Student: What is the target, and where does the binder sit on it?

Tutor: It is an archaeal transcriptional regulator of the PadR-like family. The site is mostly helical, with a loop and a short stretch of strand, and it mixes nonpolar side chains with many acidic ones.

Student: Here is the target sequence: MYDLTGFQRDLLYVVAGLDDPHGLAIKDELEDYYEKEIHHGRLYPNLDTLVEKGLIEKSQRDRRTNEYSTTRRGTREIEARTEWEAGDIDHDG

And here is the starting design, a 64-residue minibinder: MSEAQREKIERRRDNAYLFGLVLGHAIRMLRANRGKGPAYRRAPAHVRFVRKLHRKAVAKERAS

The predicted pose of the binder on its target:
């Protein structure tokens, strides 16, 4: 099981939800959610960490632009987390 | 159609389904934690975030 920070998990969600976003689109979406500026020096190292963990892929579409997409492992990470949290909430006994 | 394109279509379908599950869970967490301190404060914002991502994922799937 991967140990992700809350920020890294939110990044993974955004990459999955936007489907093949550029870094700028990811930044914009998270800034809208957090209602706060997200510096590139925080954003890109965390995206690279998700790449290193095999949860997302990075590919170059332009000479200056990278595209990110979720891997099968990344999709399973989101699914596993959702199932774990659902069990916690619905458990009366 | 290429293998890469097929994988993209499958990913879009999987993600649209996945965010339906994530959204349902987020809504249940909002209901279960209403008025229950600091963990509750972010639940409405989280539901809006996930709902937006769900709508985008569904739109991408339909465009495929």
């Amino acid at each position: 099981m991967y140990d992700l920070t809350g920020f890294q998990r939110d990044l993974l969600y955004v990459v999955a939800g936007l489907d093949d976003p550029h870094g700028l689109a990811i930044k914009d979406e998270l800034e809208d959610y957090y209602e706060k500026e997200i510096h590139h020096g925080r954003l890109y190292p965390n995206l690279d960490t998700l790449v290193e963990k095999g949860l997302i892929e990075k590919s170059q579409r332009d000479r200056r632009t990278n595209e990110y997409s979720t891997t099968r492992r990344g999709t399973r990470e989101i699914e596993a987390r959702t199932e774990w949290e659902a069990g916690d909430i619905d458990h009366d006994g | 159609m290429s293998e890469a394109q097929r994988e993209k279509i499958e990913r879009r379908r999987d993600n649209a389904y996945l965010f339906g599950l994530v959204l349902g869970h987020a809504i249940r967490m909002l209901r279960a934690n209403r008025g229950k301190g600091p963990a509750y404060r972010r639940a409405p914002a989280h539901v809006r975030f996930v709902r937006k991502l769900h709508r985008k994922a569904v739109a991408k799937e339909r465009a495929s």

How are its mutations judged?

Tutor: Each step is compared with the parent, the best design so far. The structures, and the effect of every mutation on the interface, come from computation and not from measurement.

Student: What does R28H do in the binder's first helix?

Tutor: Predicted binding is essentially unchanged. Arginine only grazes target I89, while histidine rests against it, but the closer contact brings no clear benefit. The parent stays.

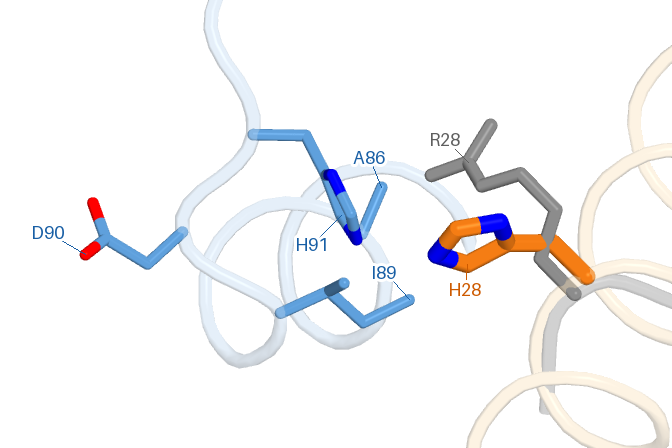
R28H near target A86, I89 and D90, with the old side chain gray, the new one orange and target residues blue. Here and below, any dashes link polar atoms that lie close in one sampled model; the text goes by what most predictions agree on, which may be fewer bonds.

Student: What about R11K, F19V and A57Y together?

Tutor: Predicted affinity is far lower, so none is kept. In the parent, R11 forms salt bridges with target D19 and D20, F19 covers target Y13, A16 and G17, and A57 brushes target G17. The variant cannot be placed reliably. Valine may be too small or tyrosine too bulky, but their effects cannot be separated.

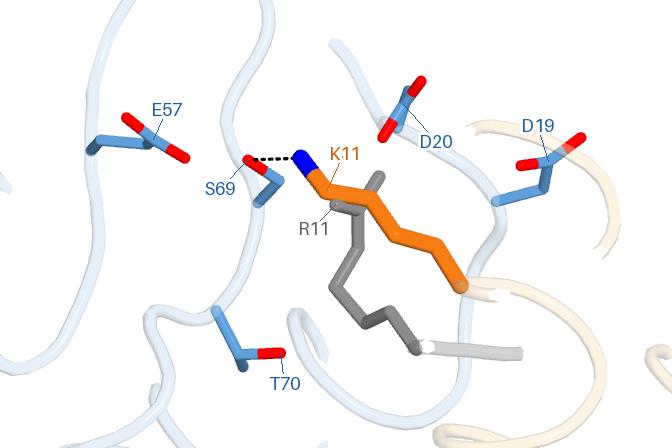
R11K with target D19, D20, S69 and T70.

Student: And R11Y alone?

Tutor: It is predicted to be harmless, with no gain, and R11 remains. The salt bridges from this position give way to hydrogen bonding with target T70, including its backbone, while binder K8 picks up a salt bridge to target D19. These exchanges may offset one another.

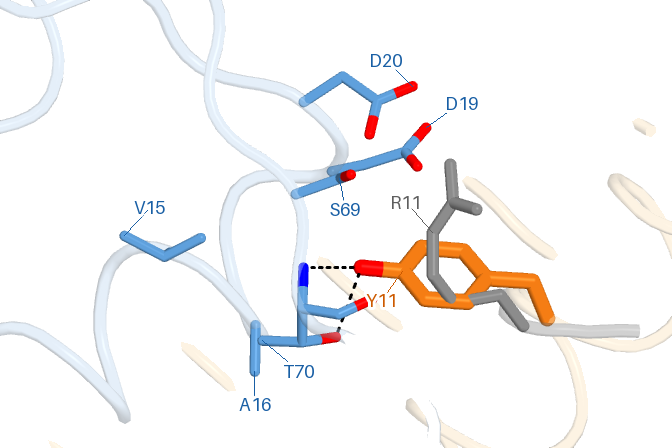
R11Y beside target D19, D20 and T70.

Student: How do R11Q, K56E and A57K fare?

Tutor: They are expected to reduce affinity greatly and are dropped. No dependable arrangement emerges for the complex. The parent's R11 pairs with target D19 and D20, and its K56 leans on target L18. Removing both positive charges and adding an acid may suit this acidic surface poorly, and lysine at 57 could crowd target G17.

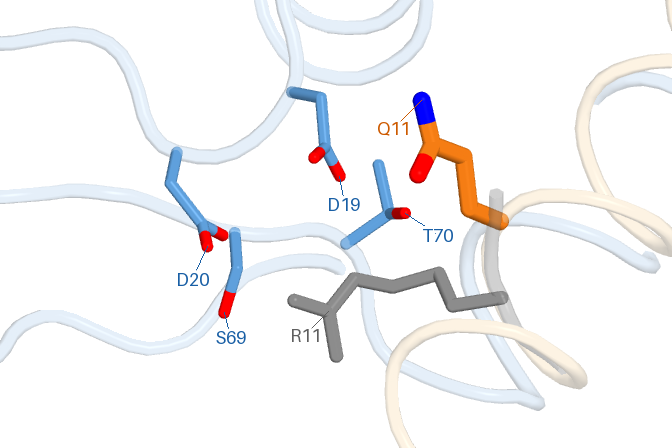
R11Q, with the variant laid onto the parent's pose, near target D19, D20, S69 and T70.

Student: What happens with R11K, F19L and F49L?

Tutor: Predicted affinity is about the same, so the parent stands. K11 keeps the salt bridge to target D20 and hydrogen bonds to the backbone of target T70. L19 holds target Y13 and A16 but not G17. In the second helix, L49 retains target D10 and Y33 while losing Y13 and V14. Binder N15 and A45 gain contacts with target T70 and Y33, respectively, which may compensate.

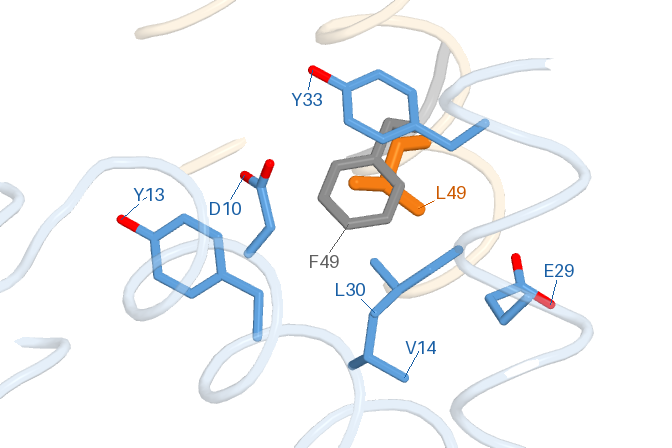
F49L among target D10, Y13, V14 and Y33.

Student: R28G removes a side chain altogether. Does that matter?

Tutor: It leaves predicted binding much as it was and is not adopted. The faint touch on target I89 disappears. Since histidine is also tolerated, this side chain seems to contribute little.

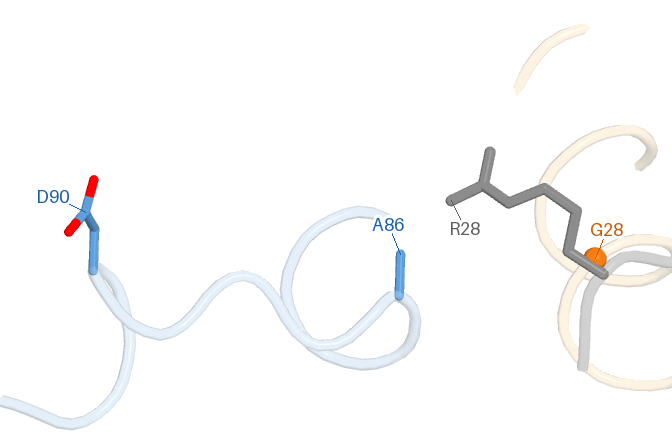
R28G near target A86 and D90.

Student: What comes of M29L, F49Y and K60R?

Tutor: This variant is predicted to bind far worse and is discarded. In the parent, M29 meets target I89, K60 meets target D19, and F49 nestles among target D10, Y13, V14 and Y33. The new placement is too uncertain to read. Burying tyrosine's hydroxyl could be costly, though none of the three mutations is tested alone.

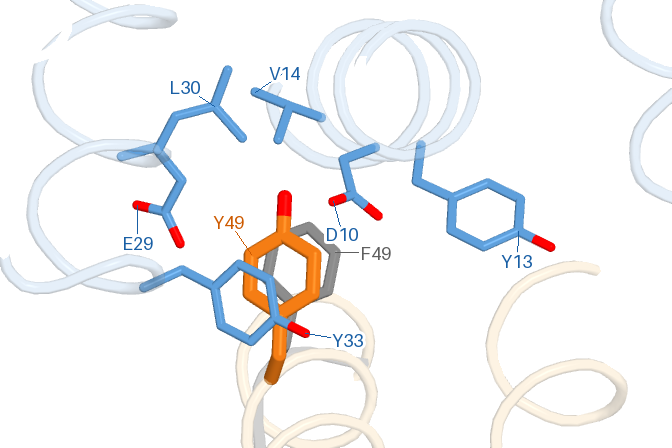
F49Y with target D10, Y13, V14 and Y33.

Student: And F19H?

Tutor: Predicted binding is sharply reduced, so the parent is retained. Histidine still lies against target A16 and G17, but swaps packing against Y13 for a hydrogen bond to its backbone. Binder F49 also loses target Y13. A polar ring probably pays more for shedding water on this nonpolar patch than the hydrogen bond returns.

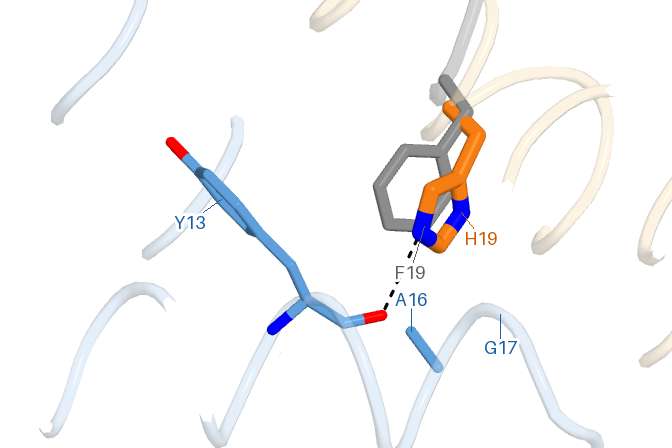
F19H against target Y13, A16 and G17.

Student: What does the larger ring of F49W do?

Tutor: Expected affinity hardly moves, and F49 stays. Tryptophan keeps phenylalanine's partners, adds target L30 and hydrogen bonds to target E29, while binder L53 loses target V14. There appears to be room for the ring, but additional contacts need not mean a better interface.

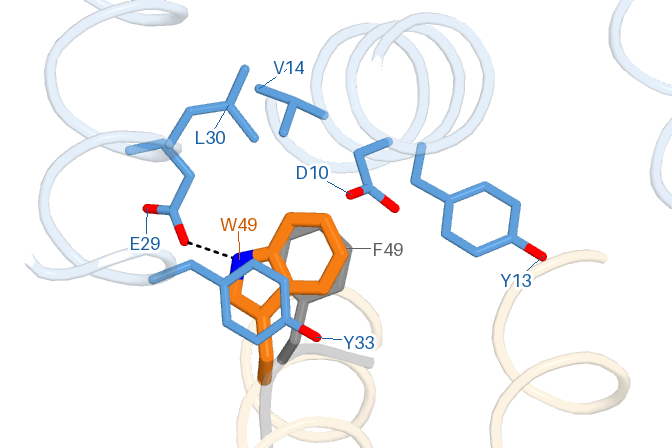
F49W among target Y13, V14, E29, L30 and Y33.

Student: How about M29I, A45R and K52R?

Tutor: The set is predicted to be harmful and is left behind. Position 29 gives up target I89 and merely skims E85. R52 keeps lysine's salt bridge to target E29 but loses the one to D32. R45 presses on target Y33, which alanine scarcely reaches, and pairs with target E35. Binder R48 and K56 gain salt bridges too, so the contacts do not readily explain the decline.

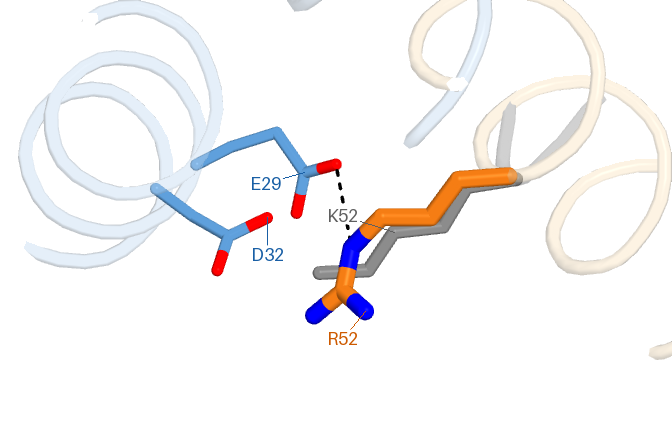
K52R beside target E29 and D32.

Student: What does M29V do by itself?

Tutor: It is predicted to be neutral and is not carried forward. Valine still reaches target I89, suggesting that methionine's length is unnecessary. Binder K8 loses its salt bridge to target D20, and binder F49 its contact with target Y13, at no evident cost.

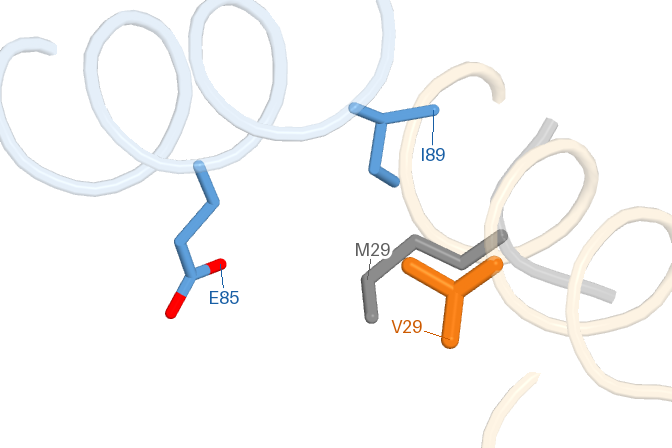
M29V near target E85 and I89.

Student: What is the result of R11K, R28H and L53K?

Tutor: Predicted affinity is much lower, and all three are rejected. The complex has no trustworthy geometry. R11K and R28H each appear in tolerated variants, so suspicion falls on L53K, although it is not isolated. The parent's leucine sits against target Y13, V14, G17 and E29, and lysine would probably bury a charge among mostly nonpolar neighbors.

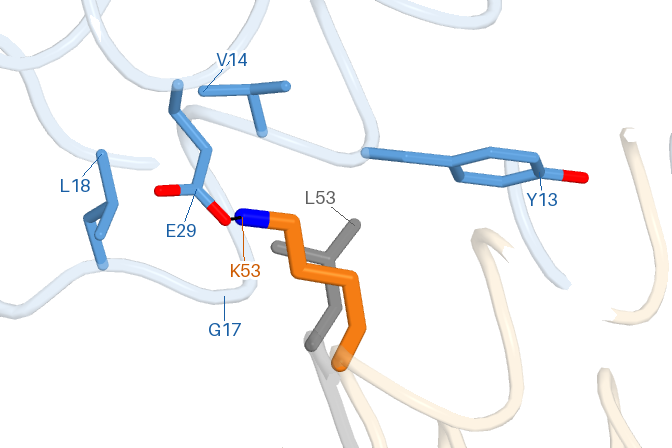
L53K with target Y13, V14, G17 and E29.

Student: And K56M?

Tutor: Modelled binding is effectively unchanged, so K56 remains. Both side chains lie against target L18, which suggests that this contact uses lysine's hydrocarbon stem more than its charge.

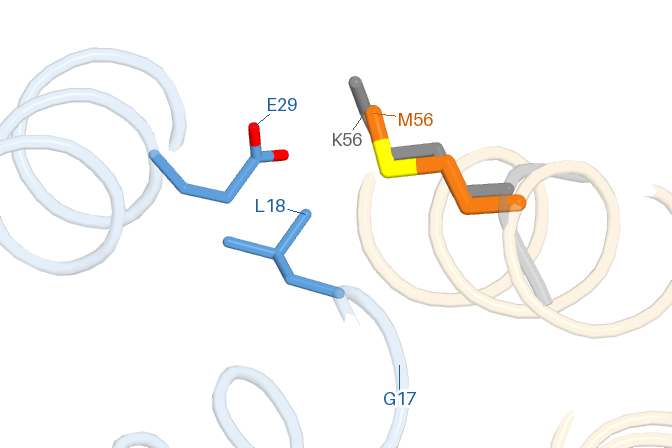
K56M near target G17, L18 and E29.

Student: How does V22W turn out?

Tutor: It is expected to reduce affinity, and valine is kept. Tryptophan holds target Y13 and hydrogen bonds to E85, but loses T82. Binder L18 also parts from target I78, and binder F49 from target Y13. The big ring may disturb nearby packing more than new polar contacts, including those of binder R42, can repay.

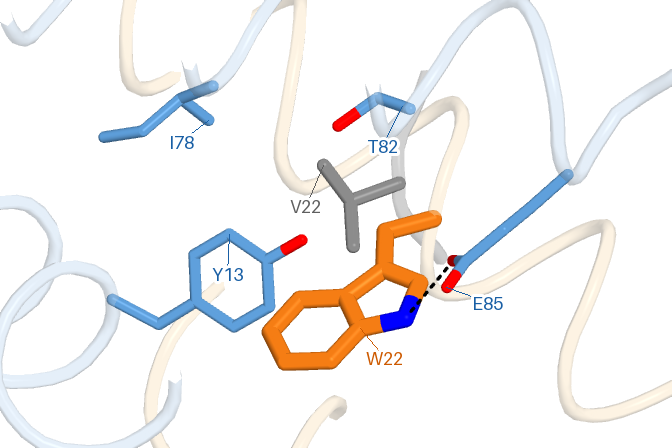
V22W among target Y13, I78, T82 and E85.

Student: What about F19L on its own?

Tutor: Predicted binding is improved, and this becomes the parent. Leucine keeps target Y13 and A16 and lets go of G17. Binder N15 gains a hydrogen bond to target T70, and binder L18 reaches target T75, although R11 loses its salt bridge to target D19 and F49 loses target Y13. A smaller nonpolar side chain may let the first helix settle more comfortably. In the earlier combination, R11K and F49L apparently mask this benefit between them.

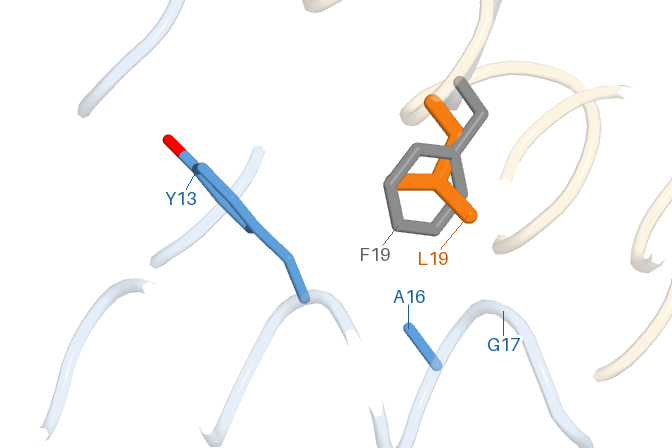
F19L against target Y13, A16 and G17.

Student: On that parent, what do Y17R, L18V and P44A do?

Tutor: Together they are expected to enhance affinity, and all three join F19L in the new parent. Y17 has no stable partner, whereas R17 forms a salt bridge with target E79. V18 keeps target T75 and I78 but releases E79, which binder L21 now touches. Binder F49 gains target L30, while V22 and M29 lose target T82 and I89, respectively. Position 44 makes no lasting contact either way, though alanine generally suits a helix better than proline. No single mutation can take the credit.

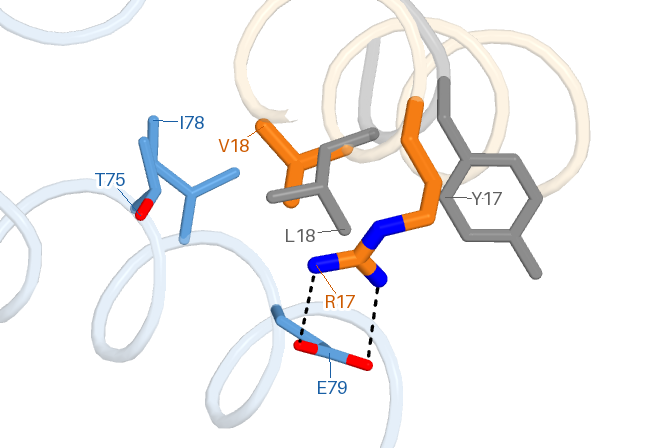
L18V and Y17R beside target T75, I78 and E79.

Student: And R11H, R12A and L53F?

Tutor: That design is predicted to bind worse, so the parent holds. H11 trades the salt bridge with target D20 for hydrogen bonds and packing with T70, and A12 loses arginine's salt bridge to target D19. F53 gains target L18 but loses Y13. Since R11Y is tolerated on an earlier parent, the cost may come from losing R12, from losing both arginines, or from the bulkier ring.

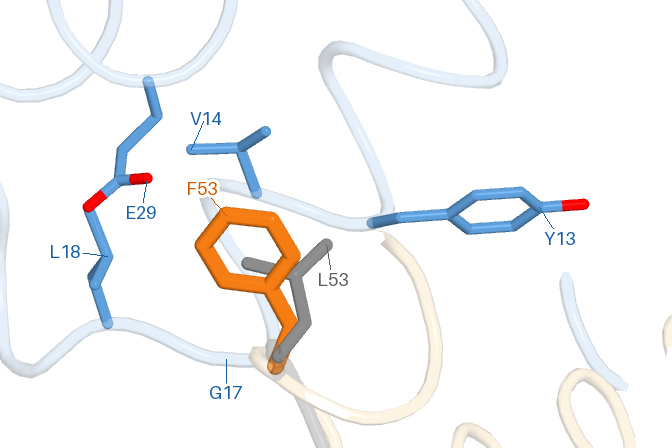
L53F with target Y13, V14, G17, L18 and E29.

Student: Which design is best overall?

Tutor: The one carrying Y17R, L18V, F19L and P44A, whose predicted affinity is far higher than the start's and whose interface is modelled with confidence. Its sequence is: MSEAQREKIERRRDNARVLGLVLGHAIRMLRANRGKGPAYRRAAAHVRFVRKLHRKAVAKERAS

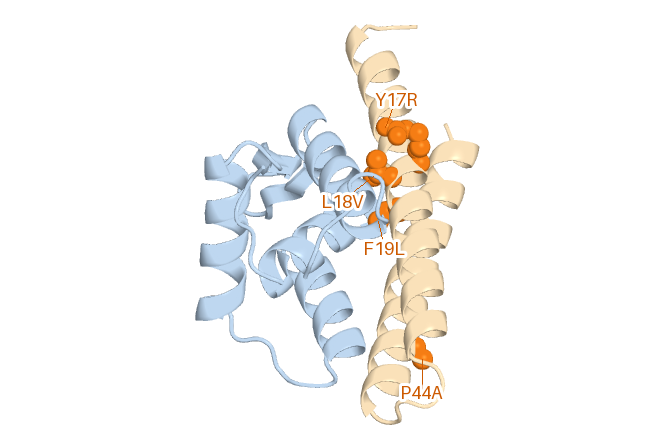
The whole final complex, with the target pale blue, the binder pale orange and side chains that differ from the start as orange spheres.

Student: So what does this target want from a binder?

Tutor: The predictions favor a nonpolar center, with binder L19, V22, F49 and L53 covering the target surface around Y13, V14, A16 and Y33. Leucine does better than phenylalanine at 19, and valine better than tryptophan at 22. Position 49 accepts tryptophan, and leucine in one combination. Alongside, binder V18 covers target T75 and I78.

Around that center, they favor positive side chains facing the target's acids: binder R11 with D20, R12 with D19, R17 with E79, and K52 with E29 and D32. Binder N15 adds hydrogen bonds to target A16 and T70. Binder positions 11, 28, 29 and 56 each tolerate some substitution.

The predictions argue most directly against polar histidine at 19 and bulky tryptophan at 22. Less certainly, because the evidence comes from combined mutations, they also advise against a charge at 53, tyrosine at 49, large residues at 57, and removing both arginines that face the target's acidic loop.